A phenylalanine sits on a loop at the edge of this site, offering an aromatic ring beside strands rich in charged side chains. It belongs to a polyketide cyclase from Brevibacterium, the target of a nanobody design. Nothing here is measured: structures and outcomes alike are computed.

Target: MTRTAPRRHRFVSQWQIPAETHRCWQALCAVDGWPAWWPGMREAHLFAATGTAAPNTRARVVVGSPLGFRLDLLLRLTSATAPHTAKLAVSGDLTGTGTWRAAPDGSGTQMTFEWLVGSRRIAVNACSPLAGWAHRHVMAAGERGLDAHLSPGPPSGRC

Starting nanobody: QVQLVETGGGLVQAGGSLRLSCAASGNISNALQLGWYRQAPGKQRELVAAIINGDRTKYADSVQGRFTISRDNAKNAVYLQMNSLTPEDTAVYFCNAFLFDEEDEDETHDYWGQGTQVTVSS

Folding the sequences together gives this model.
Amino acid sequence: MTRTAPRRHRFVSQWQIPAETHRCWQALCAVDGWPAWWPGMREAHLFAATGTAAPNTRARVVVGSPLGFRLDLLLRLTSATAPHTAKLAVSGDLTGTGTWRAAPDGSGTQMTFEWLVGSRRIAVNACSPLAGWAHRHVMAAGERGLDAHLSPGPPSGRC
Amino acid sequence: QVQLVETGGGLVQAGGSLRLSCAASGNISNALQLGWYRQAPGKQRELVAAIINGDRTKYADSVQGRFTISRDNAKNAVYLQMNSLTPEDTAVYFCNAFLFDEEDEDETHDYWGQGTQVTVSS
Repeated sequence: MTRTAPRRHRFVSQWQIPAETHRCWQALCAVDGWPAWWPGMREAHLFAATGTAAPNTRARVVVGSPLGFRLDLLLRLTSATAPHTAKLAVSGDLTGTGTWRAAPDGSGTQMTFEWLVGSRRIAVNACSPLAGWAHRHVMAAGERGLDAHLSPGPPSGRC
Repeated sequence: QVQLVETGGGLVQAGGSLRLSCAASGNISNALQLGWYRQAPGKQRELVAAIINGDRTKYADSVQGRFTISRDNAKNAVYLQMNSLTPEDTAVYFCNAFLFDEEDEDETHDYWGQGTQVTVSS
């Protein structure tokens, strides 16, 4: 019996958030709150006390694609050095790893997300060029959402 | 391995109440997430209520204060009390249990019931 190994894709996103690094870290550790500020994040459930960032902490997230399909993912924190780095194992509809890094940049924070993930779902693999666009869309929405979430400005234009 | 069966759906007038029940054929006491989703015609399935990590409850904004999720571990069941129903609550309601595999915590099992129709008339 021949099995096709999932093709993995590397996605890199950089965020510039005009907020201090510890505030960015706290918002990302508050996984249950992600749907409130991150468009496309349909569900997020942390399987630990709110804000926990201990190794092997797990969360389930459901991400809605602008293409109309959903990705149901399990995230497991494999390591973290607060407030600067975190590494994740990804399973579910995608499999692989994620890395997050943050450093102060002036009065704000520069972040890098790197995802190395694949899927056993044929539709996801067949849409690989659109997966890049969908990834960029979801991550760009997250950057705008976190910026707004951590600032006192009005939420106009988000609708 | 686990089968979930919903009961308690039906037709009810606006302002009324229903109680949904979900019986499981296998042990769901250790479920990471146990709860209810719904799907209205033409819409995507959405979370209604969940018990997370055995004790933390979460509700969709649209049902907060009107719906109450509960569980009975002795009966291996989960319930959804739905009060002050409106026509916007009309949907097929699904029971869901999400568990780690007993041997590999990076493997999960996501079990779904067949669904029960709830119809709220004006």

Numbering runs sequentially along each chain, without an antibody scheme, and mutations are always in the nanobody. In the starting model, the nanobody's three binding loops (CDRs) all touch that ring, the target's Phe47. CDR2 also reaches the target's Asp32, while CDR3 meets its Arg58, Arg60 and Arg76. This design is the first running best.

What happens with F100Y and D110W in CDR3?

Prediction: Binding is far weaker, and the variant cannot be placed reliably. Before, Phe100 rests against the target's Arg58 and Leu74, and Asp110 forms a salt bridge with its Arg60. Added bulk or lost charge could be responsible.

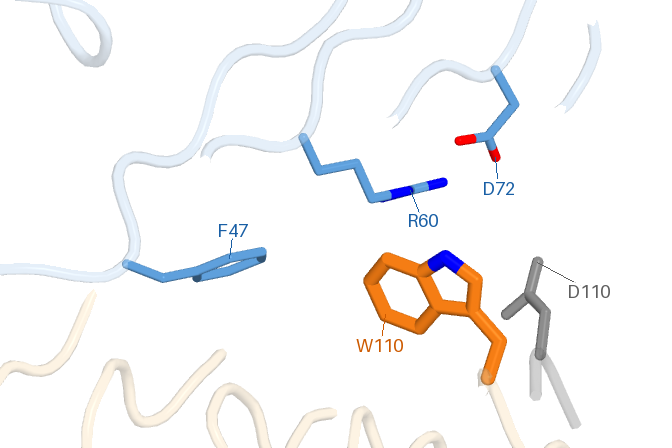
D110W near the target's Phe47, Arg60 and Asp72, with the old side chain gray, the new one orange and target residues blue. Only one of the repeated predictions is pictured each time, with dashes for its possible hydrogen bonds; the description keeps to bonds found in a majority of the models.

How about L32I in CDR1 with N53Y in CDR2?

Prediction: The calculation strongly disfavors the pair and finds no dependable binding mode. Both original residues lie against the target's Phe47, where earlier branching or a large ring may fit poorly.

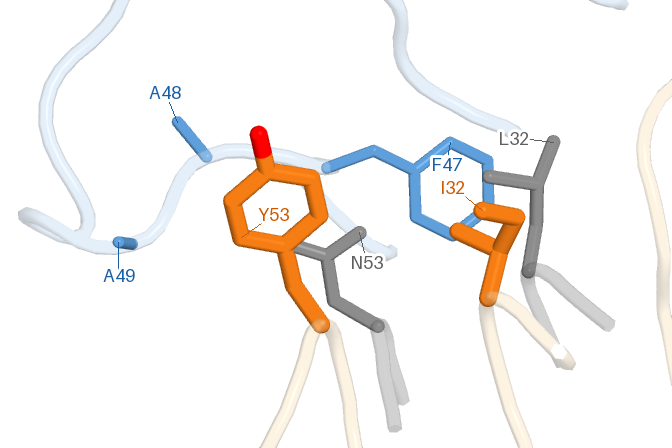
N53Y and L32I beside the target's Phe47, Ala48 and Ala49.

What do L32E, T108G and D110I do together?

Prediction: This variant is predicted to bind more tightly and becomes the running best. Glu32 keeps leucine's contact with the target's Phe47, which the nanobody's Phe100 now reaches too. Gly108, like threonine, only grazes the target's Leu74. Ile110 gives up the salt bridge to the target's Arg60 and leans on its Asp72, removing a close pairing of negative charges. No single mutation can be credited.

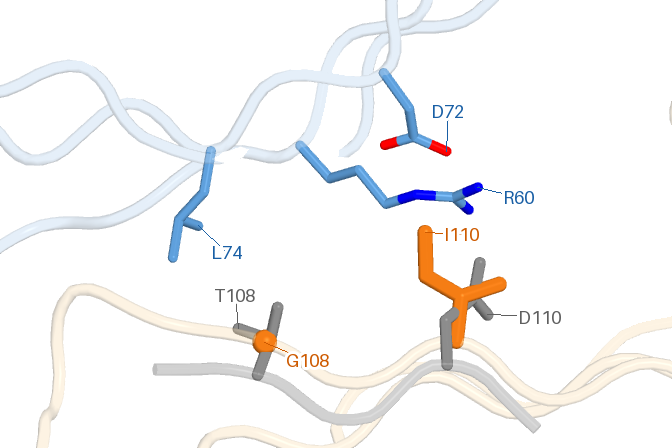
D110I and T108G with the target's Arg60, Asp72 and Leu74.

What if E32L, Q33L and R56I make CDR1 and CDR2 greasier?

Prediction: The modelled interaction gets much weaker, leaving the pose uncertain. In the running best, Glu32 and Gln33 touch the target's Phe47, and Gln33 also contacts its His45 and hydrogen-bonds to Arg60. The nanobody's Arg56 pairs with the target's Asp32 and bonds to the backbone of Leu46 and Ala48, work that isoleucine cannot do.

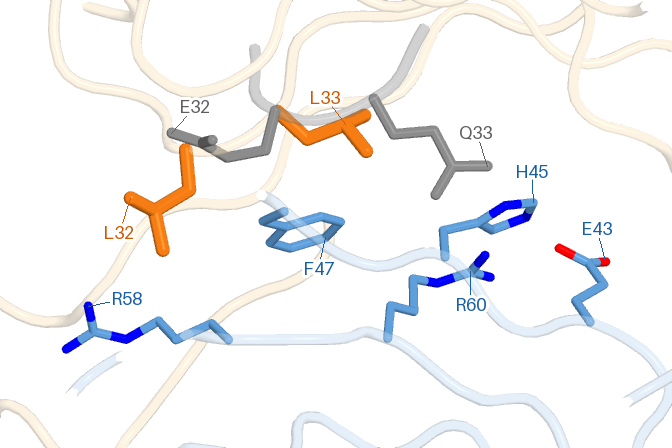
Q33L and E32L near the target's His45, Phe47 and Arg60.

How does the design respond to N53T, F100P and D106F?

Prediction: Predicted affinity is far lower. Thr53 still touches the target's Phe47, but Pro100 merely brushes its Arg58, where phenylalanine covered Phe47, Arg58 and Leu74. Phe106 lies on the target's Arg76 and Ala89, replacing aspartate's salt bridge to Arg76 and backbone hydrogen bond to Ser91. A new salt bridge from Glu32 to the target's Arg58 apparently cannot compensate.

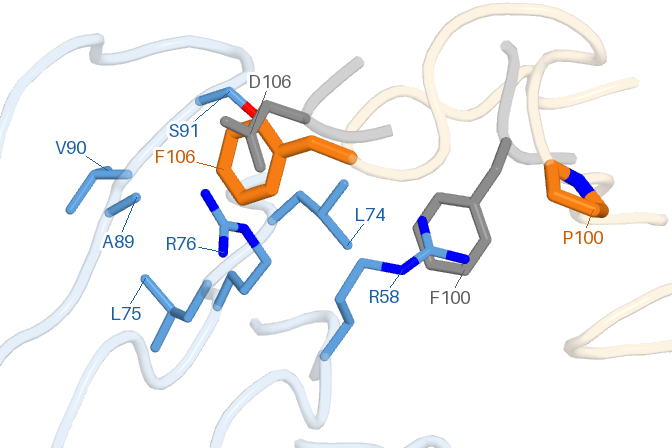
D106F and F100P among the target's Arg58, Leu74, Arg76, Ala89 and Ser91.

And I52V with F100G and D106L?

Prediction: The calculation ranks this far below the running best, with no trustworthy pose. Valine shortens a side chain that sits on the target's His45 and Phe47, glycine removes the ring at 100, and leucine cannot pair with the target's Arg76. Each could contribute.

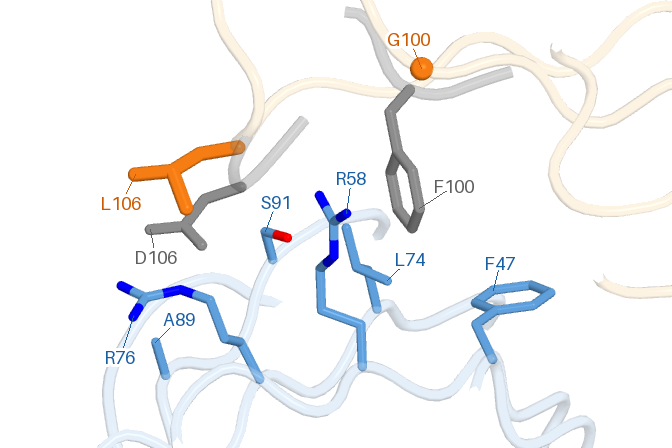
D106L and F100G overlaid on the earlier pose, near the target's Phe47, Arg58, Leu74 and Arg76.

What comes of R56Y and E107D?

Prediction: Much weaker binding is expected, and the placement is unresolved. Glu107 only skims the target's Leu74 and Ser91, so suspicion falls on position 56, where tyrosine lacks arginine's charge for the target's Asp32.

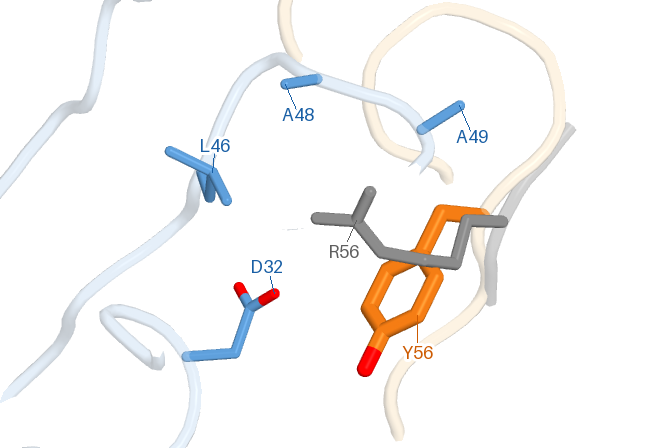
R56Y overlaid on the earlier pose, beside the target's Asp32, Leu46 and Ala48.

What if E32L and R56I come with Q33E?

Prediction: This combination is also heavily disfavored, without a reliable pose. Glutamate at 33 could in principle pair with the target's Arg60, yet it does no better than leucine at rescuing the design. The shared mutations, especially the loss of Arg56, are plausible causes.

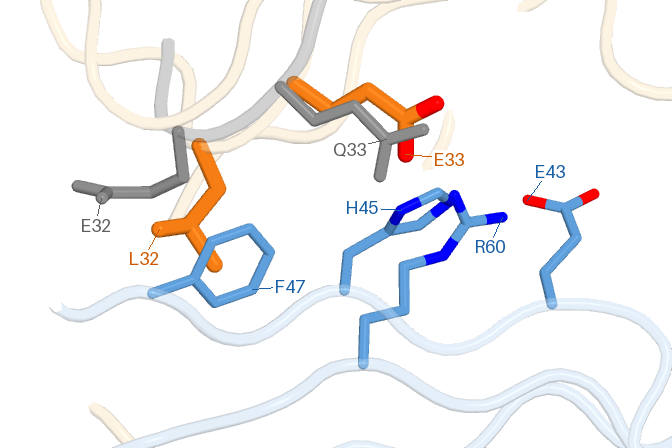
Q33E and E32L overlaid on the earlier pose, near the target's Glu43, His45, Phe47 and Arg60.

How do N53S and K58L fare in CDR2?

Prediction: The variant is predicted to bind far more weakly, in no well-defined orientation. Serine offers the target's Phe47 less surface than asparagine. The nanobody's Lys58 normally forms a salt bridge with the target's Asp32 and hydrogen-bonds to His45 and the Ala44 backbone, none of which a leucine side chain can do.

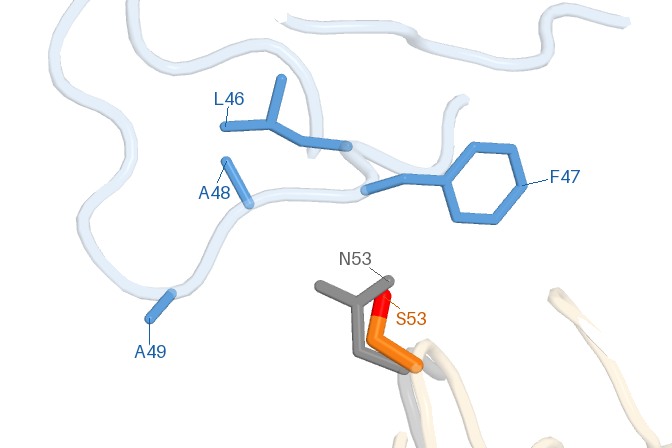
N53S overlaid on the earlier pose, next to the target's Leu46, Phe47 and Ala48.

What about N53D, K58R and D106A?

Prediction: The modelled interaction weakens sharply. Arginine at 58 keeps the bonds to the target's Asp32 and His45, but loses lysine's packing on His45 and its bond to the Ala44 backbone. Ala106 retains the backbone bond to the target's Ser91, without the Arg76 salt bridge. Asp53 stays on the target's Phe47 and bonds to its Ala48 backbone, and Asn96 gains a bond to the target's Arg60. The losses seem to outweigh these additions.

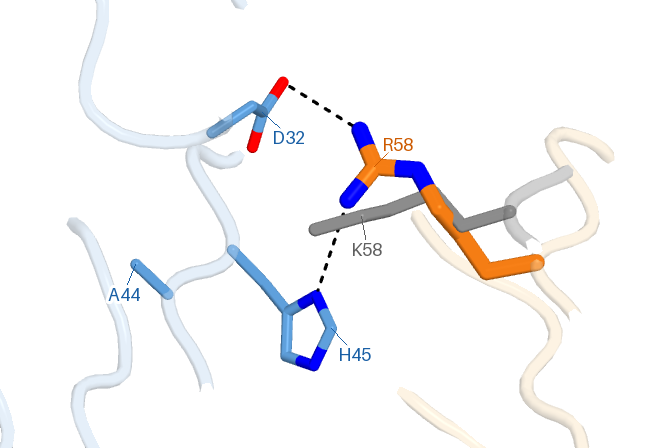
K58R with the target's Asp32, Ala44 and His45.

Where do R56N, K58R and D106N lead?

Prediction: Computed affinity falls a long way, and no convincing complex emerges. The asparagines can still hydrogen-bond, but lack the charges that pair with the target's Asp32 and Arg76, suggesting that polarity alone is insufficient.

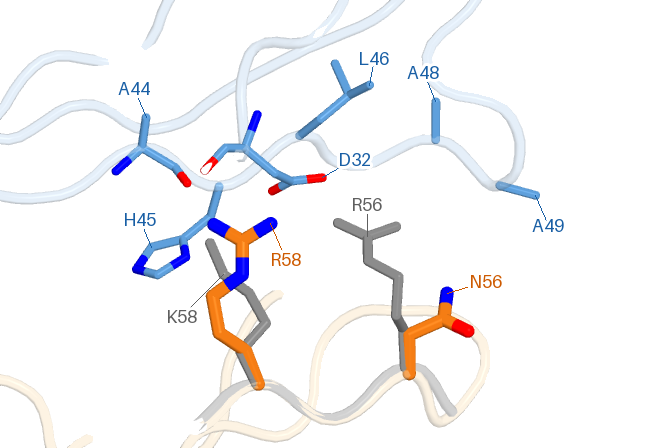
K58R and R56N overlaid on the earlier pose, near the target's Asp32, Ala44, His45, Leu46 and Ala48.

What is the effect of D106S with G108R?

Prediction: Predicted affinity is lower, though the drop is more moderate. Arg108 does much more than glycine, forming salt bridges with the target's Asp72 and Asp93, bonding to the Asp72 backbone and touching Gly92. Ser106, however, loses the target's Arg76 and hardly reaches its Ser91, which may cost more than the arginine adds.

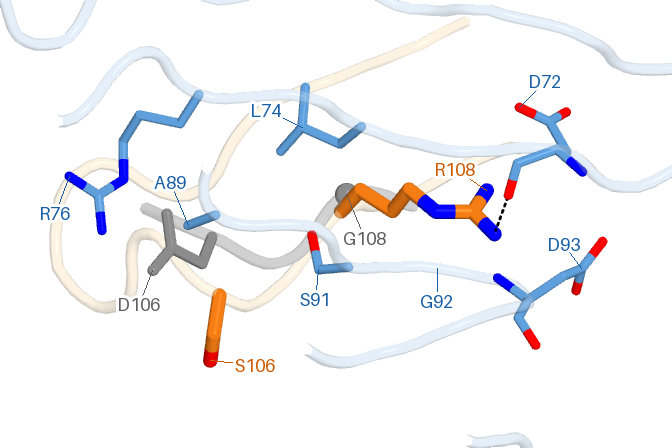
G108R and D106S with the target's Asp72, Arg76, Ser91 and Asp93.

What follows from F98D and G108Y?

Prediction: The pair is strongly disfavored, and its position on the target is unclear. Phe98 lies against the target's Phe47 and Arg60, a broad surface that a small carboxylate probably cannot cover. Tyrosine also adds bulk where glycine just brushes the target's Leu74.

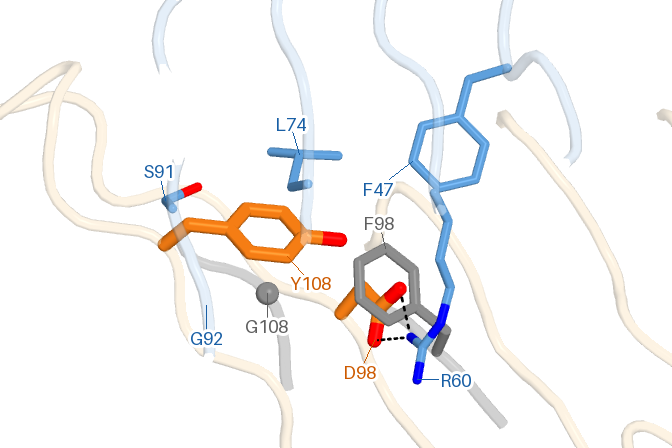
F98D and G108Y near the target's Phe47, Arg60 and Leu74.

How does the interface take K58H, N96W and F100W?

Prediction: Binding is computed to be much weaker, with no credible pose. Histidine is shorter than lysine and mostly neutral, so probably a poorer partner for the target's Asp32. The tryptophans may crowd the interface, one replacing an asparagine that scarcely meets the target's Arg60, the other a closely packed ring.

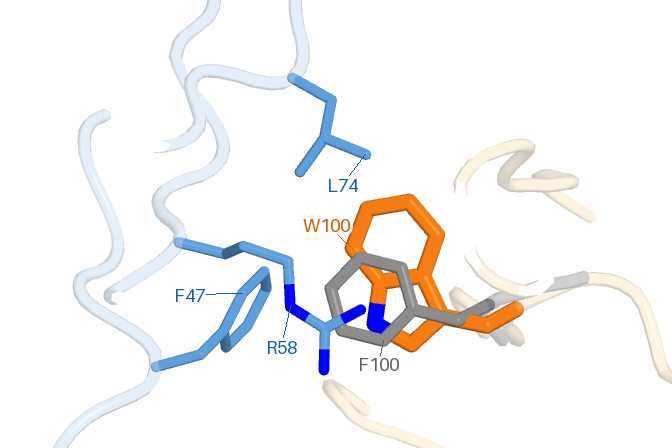
F100W overlaid on the earlier pose, against the target's Phe47, Arg58 and Leu74.

What happens with Q33F and I110D?

Prediction: The modelled interaction gets stronger, making this the running best. Phe33 keeps glutamine's contact with the target's His45 but gives up those with Phe47 and Arg60. Asp110 restores its salt bridge to Arg60, despite again lying near the target's Asp72, and Asn53 gains a hydrogen bond to the target's Phe47 backbone. Both isoleucine and aspartate at 110 thus appear in favored variants, so the contacts do not settle which is preferable.

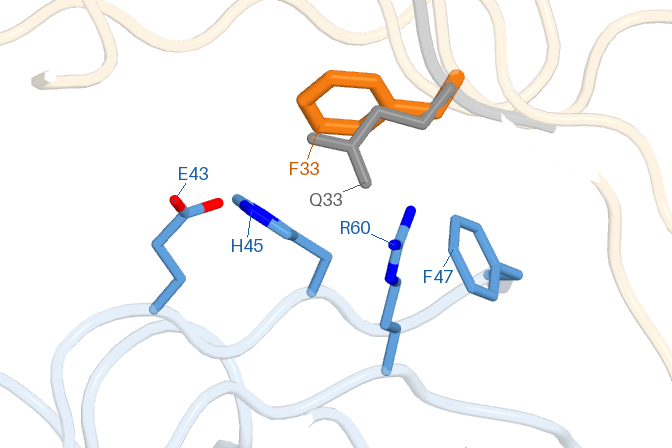
Q33F beside the target's Glu43, His45, Phe47 and Arg60.

That variant is the overall best. It carries L32E, Q33F and T108G, has a confidently modelled interface, and is predicted to bind far more tightly than the start.

Final nanobody: QVQLVETGGGLVQAGGSLRLSCAASGNISNAEFLGWYRQAPGKQRELVAAIINGDRTKYADSVQGRFTISRDNAKNAVYLQMNSLTPEDTAVYFCNAFLFDEEDEDEGHDYWGQGTQVTVSS

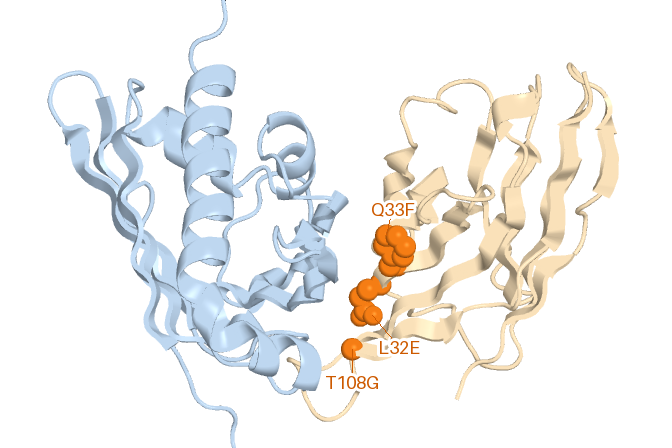
The final complex, with the target pale blue, the nanobody pale orange and side chains that differ from the start as orange spheres.

What does this target want? Every variant combines mutations, so preferences at single positions are inferences. The predictions favor surrounding the target's Phe47 with the nanobody's Glu32, Ile52, Asn53, Phe98 and Phe100. The two phenylalanines also cover the target's Leu74 and neighboring arginines, while a ring at 33 suits its His45.

Around that core, the calculation favors matched charges. The nanobody's Arg56 and Lys58 pair with the target's Asp32 and bond to nearby backbone. Glu105 and Asp106 meet the target's Arg76, and Asp110 meets its Arg60, although position 110 also accepts isoleucine. From the framework, Tyr37 and Gln44 hydrogen-bond to the target's Glu43 and Arg42.

Every variant that replaces the nanobody's Arg56, Lys58 or Asp106 is disfavored, as is every one that alters Asn53, Phe98 or Phe100, even conservatively. The predictions favor keeping those side chains, and avoiding designs that trade their contacts for new ones elsewhere.